The target is Odorant Binding Protein 4 from Ditrysia.

Target sequence: MTRAQVKNTMTMMKKQCLPKTGATEDKVARIEEGVFIEEHSVMCYIACVYKAIQVVKNDRLDIGLVSKQIDLLYPQNMKESAKKAAGQCVSIQDKYSDMCEAIFYATKCYYEADPSTFIFP

Starting binder sequence: GKLKLTEKERKERVLDVKILLMFIELYAEQLIEKAKEKGEEEGGRLLERAEKEIEDRRRFARRLKRILKSGDDEELEELLEELEEYQSRLI

A model of the two together, with the target as the first chain:
């Protein structure tokens, strides 16, 4: 898929995740730009989007599932860089017992490792 | 008909439906993998749920096929809405 098509797919999940988590548009609008507001509703919004695209296992981002989805969905020229960035960051989740916090900080790490391949609604 | 999509809009809706069908399949795959880690009773329940998800996906896929044949844009929008609601229950 193209970057725009991947973004559109994840945006379909946003429609369900905002009401489910109580997050507001203004607080999640700039995640793709690296603005990670440290509020639990925002953290759970990020987790909700990832659950919807089937990359969460046992309340954690799963590197196998993430790699599978990158291979299925991402443009060819982004696949290896995106998988490398994700691989660097999944262990951060071990520091947190809370799913939303674990996924939030892993996602922030992912953005910081490779902003150019980071796609988020 | 009443609702008329441009060709581009129709292609986008069809792609969205196909993507949501793929997520149902992936959810079923996760249930099957999880069942391998559980005891006989819980594992069996997860497999039964996975079979239901696969069956539902097949019904949605057949409905999409009929809609593509008929060209009914209202039914396409309705299917997409139903799939979005279905997906929300999997989250």
């Amino acid at each position: 898929m193209t970057r725009a098509q991947v973004k559109n797919t994840m945006t379909m999940m946003k429609k369900q995740c905002l009401p489910k988590t109580g997050a507001t548009e203004d607080k999640v609008a700039r995640i793709e730009e690296g603005v990670f507001i440290e509020e639990h509703s925002v953290m759970c919004y990020i987790a909700c989007v990832y659950k919807a695209i089937q990359v969460v296992k046992n309340d954690r981002l799963d590197i196998g599932l993430v790699s599978k989805q990158i291979d299925l969905l991402y443009p060819q020229n982004m696949k290896e860089s995106a998988k490398k960035a994700a691989g660097q960051c999944v262990s951060i989740q071990d520091k947190y017992s809370d799913m939303c916090e674990a996924i939030f900080y892993a996602t922030k790490c992912y953005y910081e490792a490779d902003p150019s391949t980071f796609i988020f609604p | 008909g009443k609702l008329k999509l441009t060709e581009k809009e129709r292609k986008e809706r069809v792609l969205d439906v196909k993507i949501l069908l793929m997520f149902i399949e992936l959810y079923a795959e996760q249930l099957i993998e999880k069942a391998k880690e559980k005891g006989e009773e819980e594992g069996g329940r997860l497999l039964e749920r996975a079979e239901k998800e696969i069956e539902d996906r097949r019904r949605f896929a057949r409905r999409l096929k009929r809609i593509l044949k008929s060209g009914d844009d209202e039914e396409l929008e309705e299917l997409l809405e139903e799939l979005e609601e279905y997906q929300s229950r999997l989250i």

Every structure here is a prediction, and every effect on binding is computed from the modelled interface rather than measured.

## Trial 1: E29D and Q87E

We begin with E29D in the binder's first helix and Q87E in its third, which together are predicted to weaken binding. E29 forms a salt bridge with the target's K68, a lysine the shorter aspartate hardly reaches. Q87 hydrogen-bonds to the backbone of target A52, while glutamate, lacking the amide donor, only rests against that residue. Either loss could be responsible, and the starting sequence remains our working design.

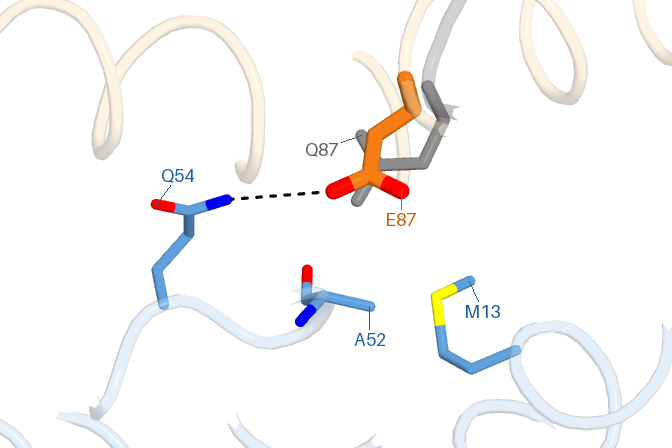
Q87E is shown near target M13, A52 and Q54, with the old side chain in gray, the new one in orange and the target's residues in blue. In every panel, a dashed line is a polar contact in that particular model; the text goes by what most predictions agree on, which may be fewer bonds.

## Trial 2: I19F

The change I19F, in the first helix, is predicted to be harmful. Isoleucine and phenylalanine both lie against the target's M1 and T9, so the contacts don't tell us why. We keep isoleucine.

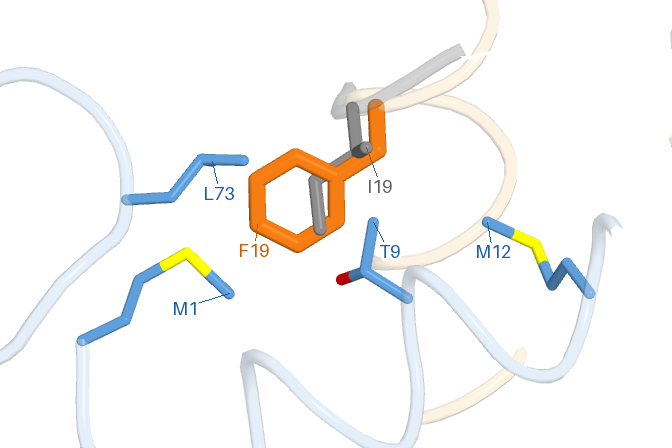
I19F is shown with target M1, T9, M12 and L73.

## Trial 3: L26I

Further along that helix, L26I is predicted to be harmless, though no improvement. Isoleucine preserves leucine's contact with target Q54 and adds target K68, and the binder's F23 now meets Q54 too. Extra contacts evidently need not bring a benefit, and the working design keeps leucine.

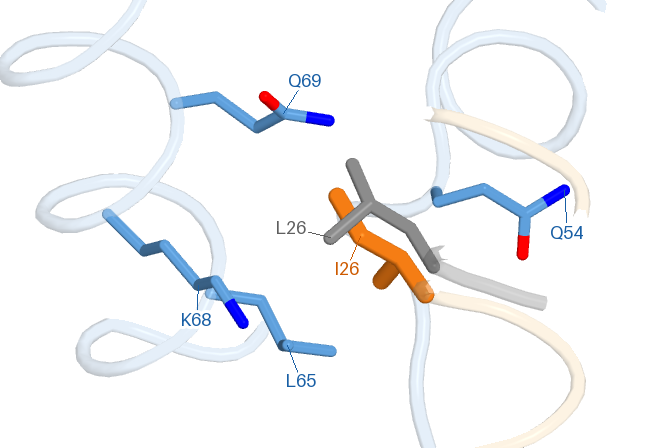
L26I appears beside target Q54, L65, K68 and Q69.

## Trial 4: D16W

With D16W, also in the first helix, binding is predicted to weaken. Aspartate hydrogen-bonds to target N8 and touches target M12, whereas tryptophan retains only M12. The binder's L20 also parts from M12, and its F23 from target M13. The bulky ring may both cost a polar bond and disturb nearby packing, so aspartate stays.

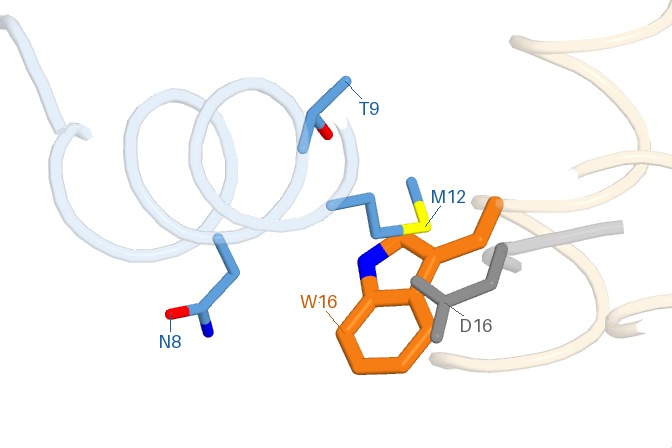
D16W is drawn with target N8, T9 and M12.

## Trial 5: E29M and Q30G

Now we change two first-helix neighbours, E29M and Q30G, and the pair is predicted to weaken binding greatly. Neither new residue holds a lasting contact. Gone are the salt bridge to target K68 and the hydrogen bonds to target Q54, including its backbone, and a new contact between binder M22 and target L72 does not compensate. Glycine may also loosen the helix. We take neither change.

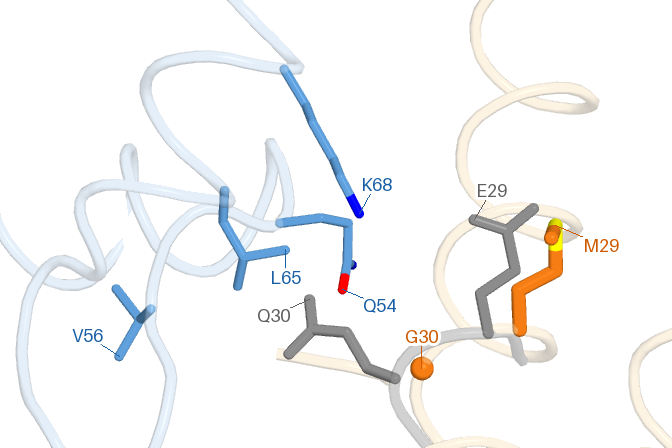
Q30G and E29M are shown with target Q54, V56, L65 and K68.

## Trial 6: E84G and S88N

Over in the third helix, E84G with S88N is predicted to be harmful. Glycine gives up the salt bridge to target K15 and makes a backbone hydrogen bond to target Q16. Asparagine, like serine, touches Q16 and hydrogen-bonds to target K20, though serine uses its backbone to do so. Elsewhere, binder I91 gains a backbone hydrogen bond to target K51, while binder F23 loses target M13. Stripping the side chain from position 84 is a plausible cost, but we can't separate the changes, and both are dropped.

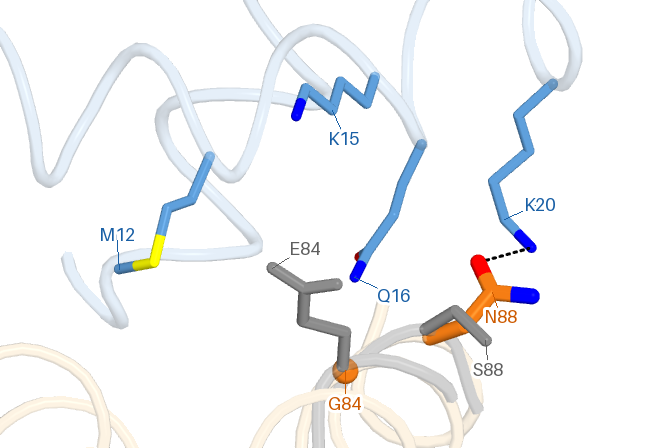
S88N and E84G appear with target M12, K15, Q16 and K20.

## Trial 7: Y27N and E84M

Pairing Y27N in the first helix with E84M in the third is predicted to strengthen binding. Asparagine touches target Q54, as tyrosine does. Methionine trades the salt bridge with target K15 for packing against target M12 and Q16, plus a backbone hydrogen bond to Q16. A flexible, nonpolar side chain may suit this methionine-rich patch better than a charge, although neither change can take sole credit. Both enter the working design.

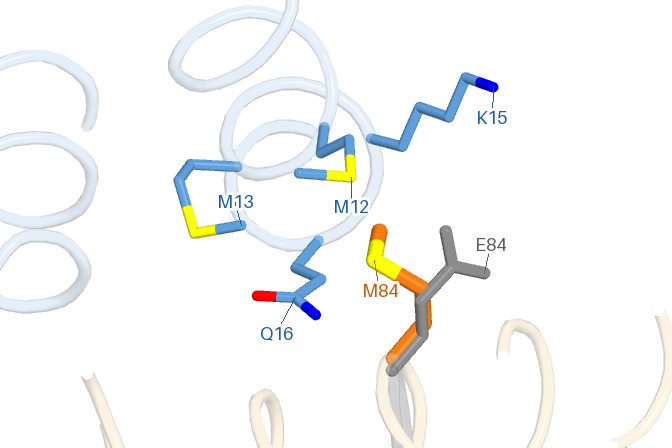
E84M is shown among target M12, M13, K15 and Q16.

## Trial 8: Q30A

Back in the first helix, Q30A is predicted to weaken binding. Glutamine hydrogen-bonds to target Q54, while alanine, short and nonpolar, makes no stable contact. This time position 30 changes alone, which suggests that the bond matters in its own right. Glutamine stays.

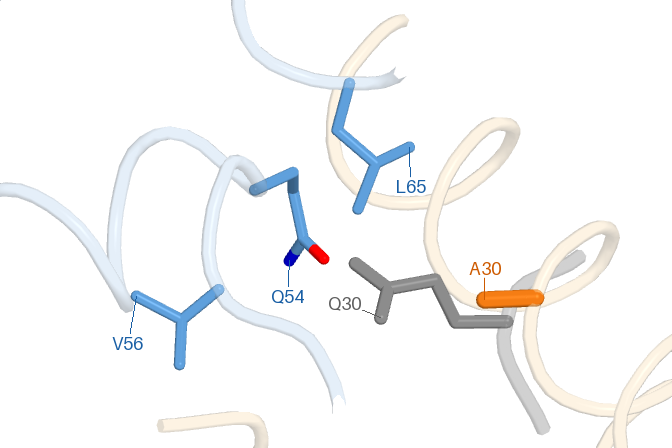
Q30A is drawn beside target Q54, V56 and L65.

## Trial 9: Q87N and I91V

Next come Q87N in the third helix and I91V in the terminal loop, a combination predicted to be harmful. Asparagine keeps the bond to the backbone of target A52, but exchanges packing against target M13 and Q16 for a hydrogen bond to Q16. Valine meets target K51 in place of K20 and A52. The binder's M84 and S88 also stop packing against Q16, though its Q30 picks up target L65. Shortening both side chains seems to loosen this end of the interface, so we keep the longer ones.

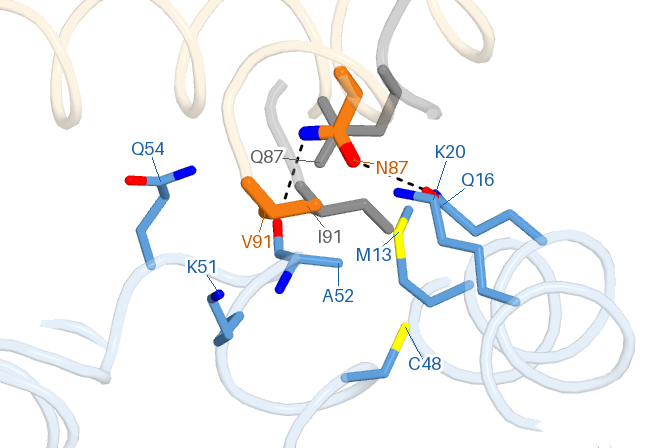
I91V and Q87N are shown with target M13, Q16, K20, C48, K51, A52 and Q54.

## Trial 10: L15D

Binding is predicted to weaken with L15D, early in the first helix. Leucine leans on target Q5, while aspartate finds no lasting partner. Binder I19 also loses target M1, although binder Q30 regains a bond to the backbone of target Q54. This edge probably prefers nonpolar bulk to a short, charged group, and leucine remains.

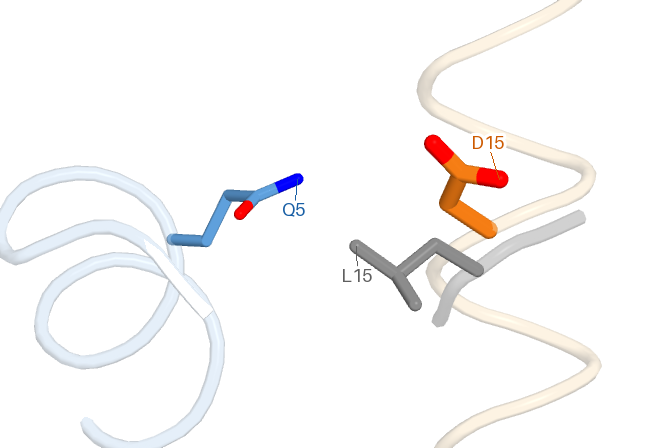
L15D appears next to target Q5.

## Trial 11: L26M

We return to position 26 with L26M, which is predicted to be helpful. Leucine touches only target Q54, whereas methionine spans target Q54, K68 and Q69, though binder L20 loses target M12. The branched isoleucine of trial 3 reaches K68 but not Q69, so the advantage may come from a longer, unbranched chain lying along the carbon stems of these polar residues. M26 joins the working design.

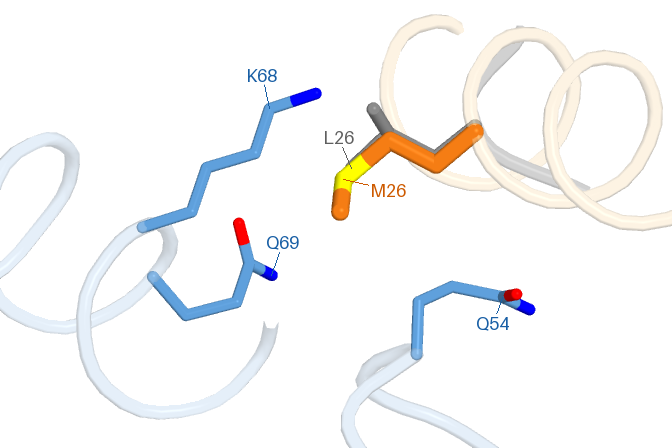
L26M is shown with target Q54, K68 and Q69.

## Trial 12: I19F

On this updated background, I19F is again predicted to weaken binding. The ring keeps target M1 and T9 and extends to target L73, but binder L15 loses target Q5 and binder F23 loses T9. Crowding is possible, yet trial 2 shows the same outcome without those losses, so they can't be the whole explanation. Isoleucine stays.

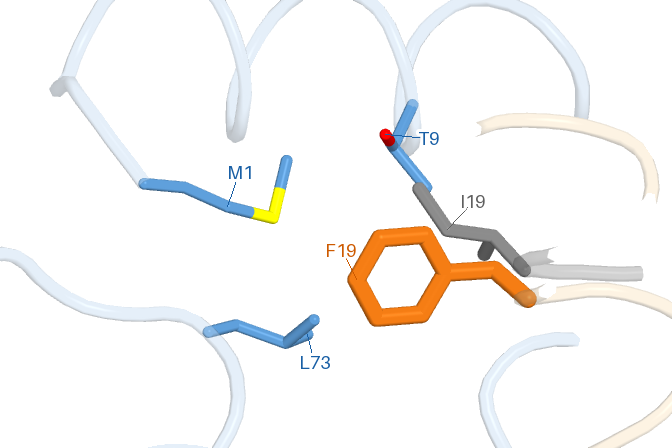
I19F is drawn with target M1, T9 and L73.

## Trial 13: E12Q

Near the start of the first helix, E12Q is predicted to leave binding about the same. Glutamate has no stable partner here, and glutamine merely grazes target Q5 and N8. The position looks peripheral, and we don't carry the change forward.

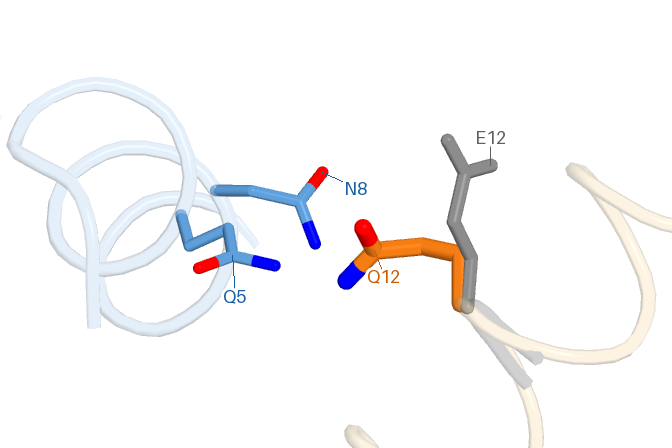
E12Q appears near target Q5 and N8.

## Trial 14: N27T

The first-helix change N27T is predicted to be harmful. Threonine turns asparagine's simple contact with target Q54 into a hydrogen bond, but binder F23 separates from target T9. Perhaps threonine, which branches close to the backbone, shifts the local fit by more than the bond is worth. We keep asparagine.

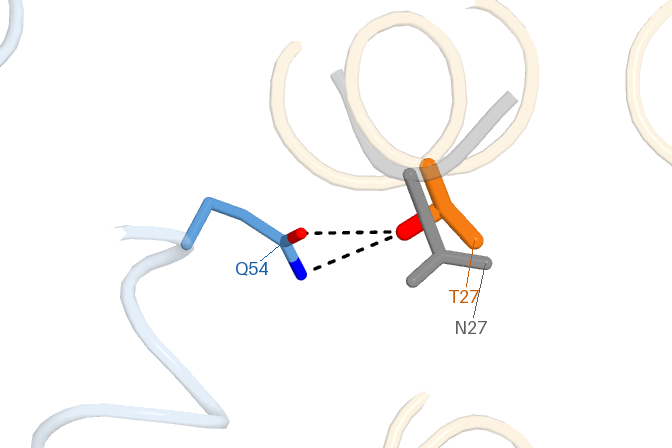
N27T is shown beside target Q54.

## Trial 15: E12Q and I19F

Combining E12Q and I19F is predicted to weaken binding. Glutamine now settles against target N8, and phenylalanine keeps target M1 while swapping T9 for L73. Binder L20 recovers target M12, but binder F23 loses T9 and binder E29 loses its salt bridge to target K68. Given how each change behaves alone, I19F is the likely cause. Neither is kept.

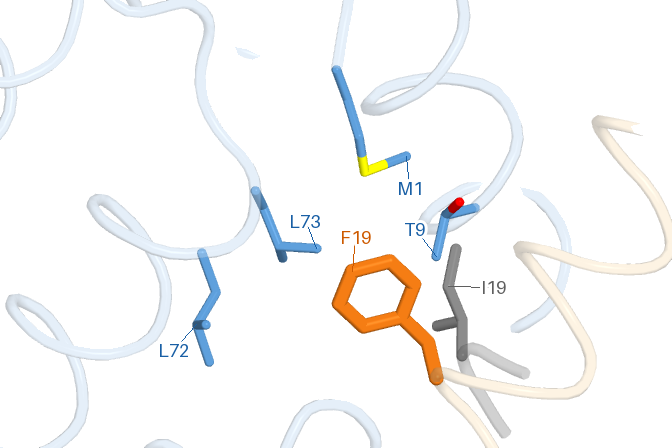
I19F is shown among target M1, T9, L72 and L73.

## Trial 16: E12Q and F23V

Together, the first-helix changes E12Q and F23V are predicted to be harmful. Phenylalanine covers target T9, I53 and Q54, while valine reaches only Q54. The new glutamine touches target N8 and hydrogen-bonds to T9.

Other contacts rearrange. Binder D16 moves its bond from N8 to T9, and binder I19 and M26 lose target M1 and K68, respectively. Meanwhile, binder L20 gains target M12 and binder Q87 bonds to target Q16. Since E12Q alone makes little difference, we suspect the missing ring, and the working design stands.

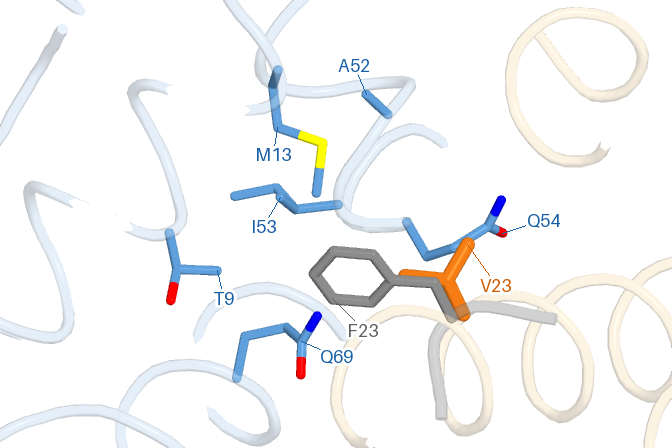
F23V is drawn with target T9, M13, A52, I53, Q54 and Q69.

## Trial 17: D16I and F23I

In the same helix, D16I with F23I is predicted to weaken binding sharply. Position 16 keeps target M12 but loses its hydrogen bond to target N8, and position 23 keeps target Q54 but loses T9 and I53. The binder's M84 and Q87 both leave target M13. New contacts from binder E12, L15 and I19 to target N8, M1 and L73, respectively, don't make up for this. Losing the polar bond and the ring together may explain the size of the effect, and we keep neither change.

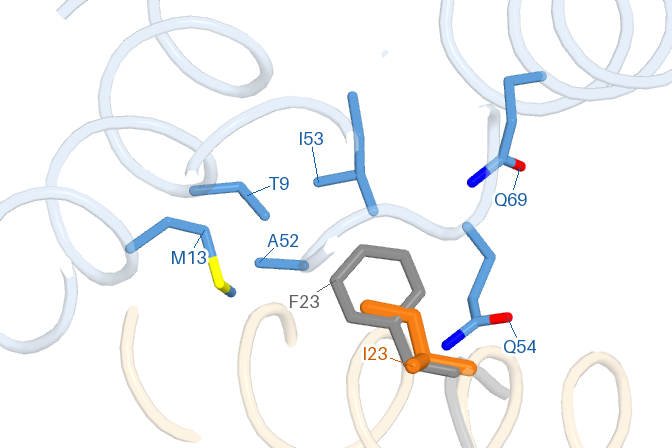
F23I appears with target T9, M13, A52, I53, Q54 and Q69.

## What this target wants

The best design overall is the one from trial 11. It carries L26M, Y27N and E84M, and is predicted to bind far better than the start.

Final binder sequence: GKLKLTEKERKERVLDVKILLMFIEMNAEQLIEKAKEKGEEEGGRLLERAEKEIEDRRRFARRLKRILKSGDDEELEELLEELMEYQSRLI

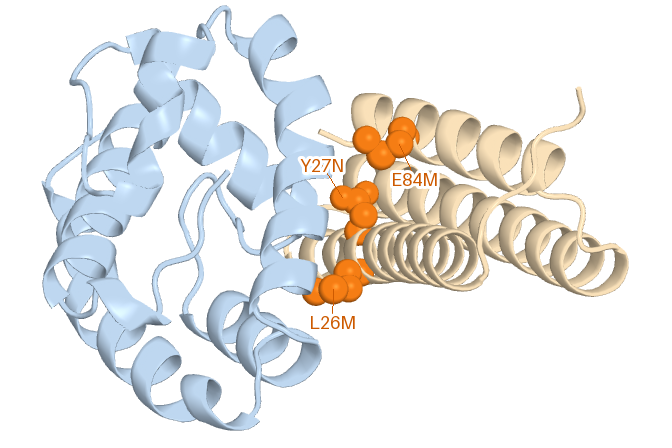
The whole final complex is shown with the target in pale blue, the binder in pale orange and the side chains that differ from the start as orange spheres.

Along the binder's first helix, the predictions favor nonpolar side chains of particular shapes: L15 against target Q5, I19 against target M1 and T9, the F23 ring across target T9, I53 and Q54, and a long, flexible M26 along target Q54, K68 and Q69. Around these they favor polar groups with enough reach, so that binder D16 bonds to target N8, binder E29 to target K68 and binder Q30 to target Q54. At binder position 27, also beside Q54, they prefer asparagine to threonine.

At the binder's far end, they favor M84 against target M12, M13 and Q16, at least in company with N27. They also favor keeping binder Q87 bonded to the backbone of target A52, binder S88 beside target Q16 and K20, and binder I91 against target K20, K51 and A52, though all of this rests on paired changes.

What the predictions disfavor in the binder is aspartate at 15, tryptophan at 16, phenylalanine at 19 and alanine at 30. Paired changes also argue against smaller aliphatic residues at 23, glycine in the contacting helices and shorter side chains at 29, 87 and 91. Above all, they favor adding packing while keeping the F23 ring and the polar links to target N8, Q54 and K68 in place.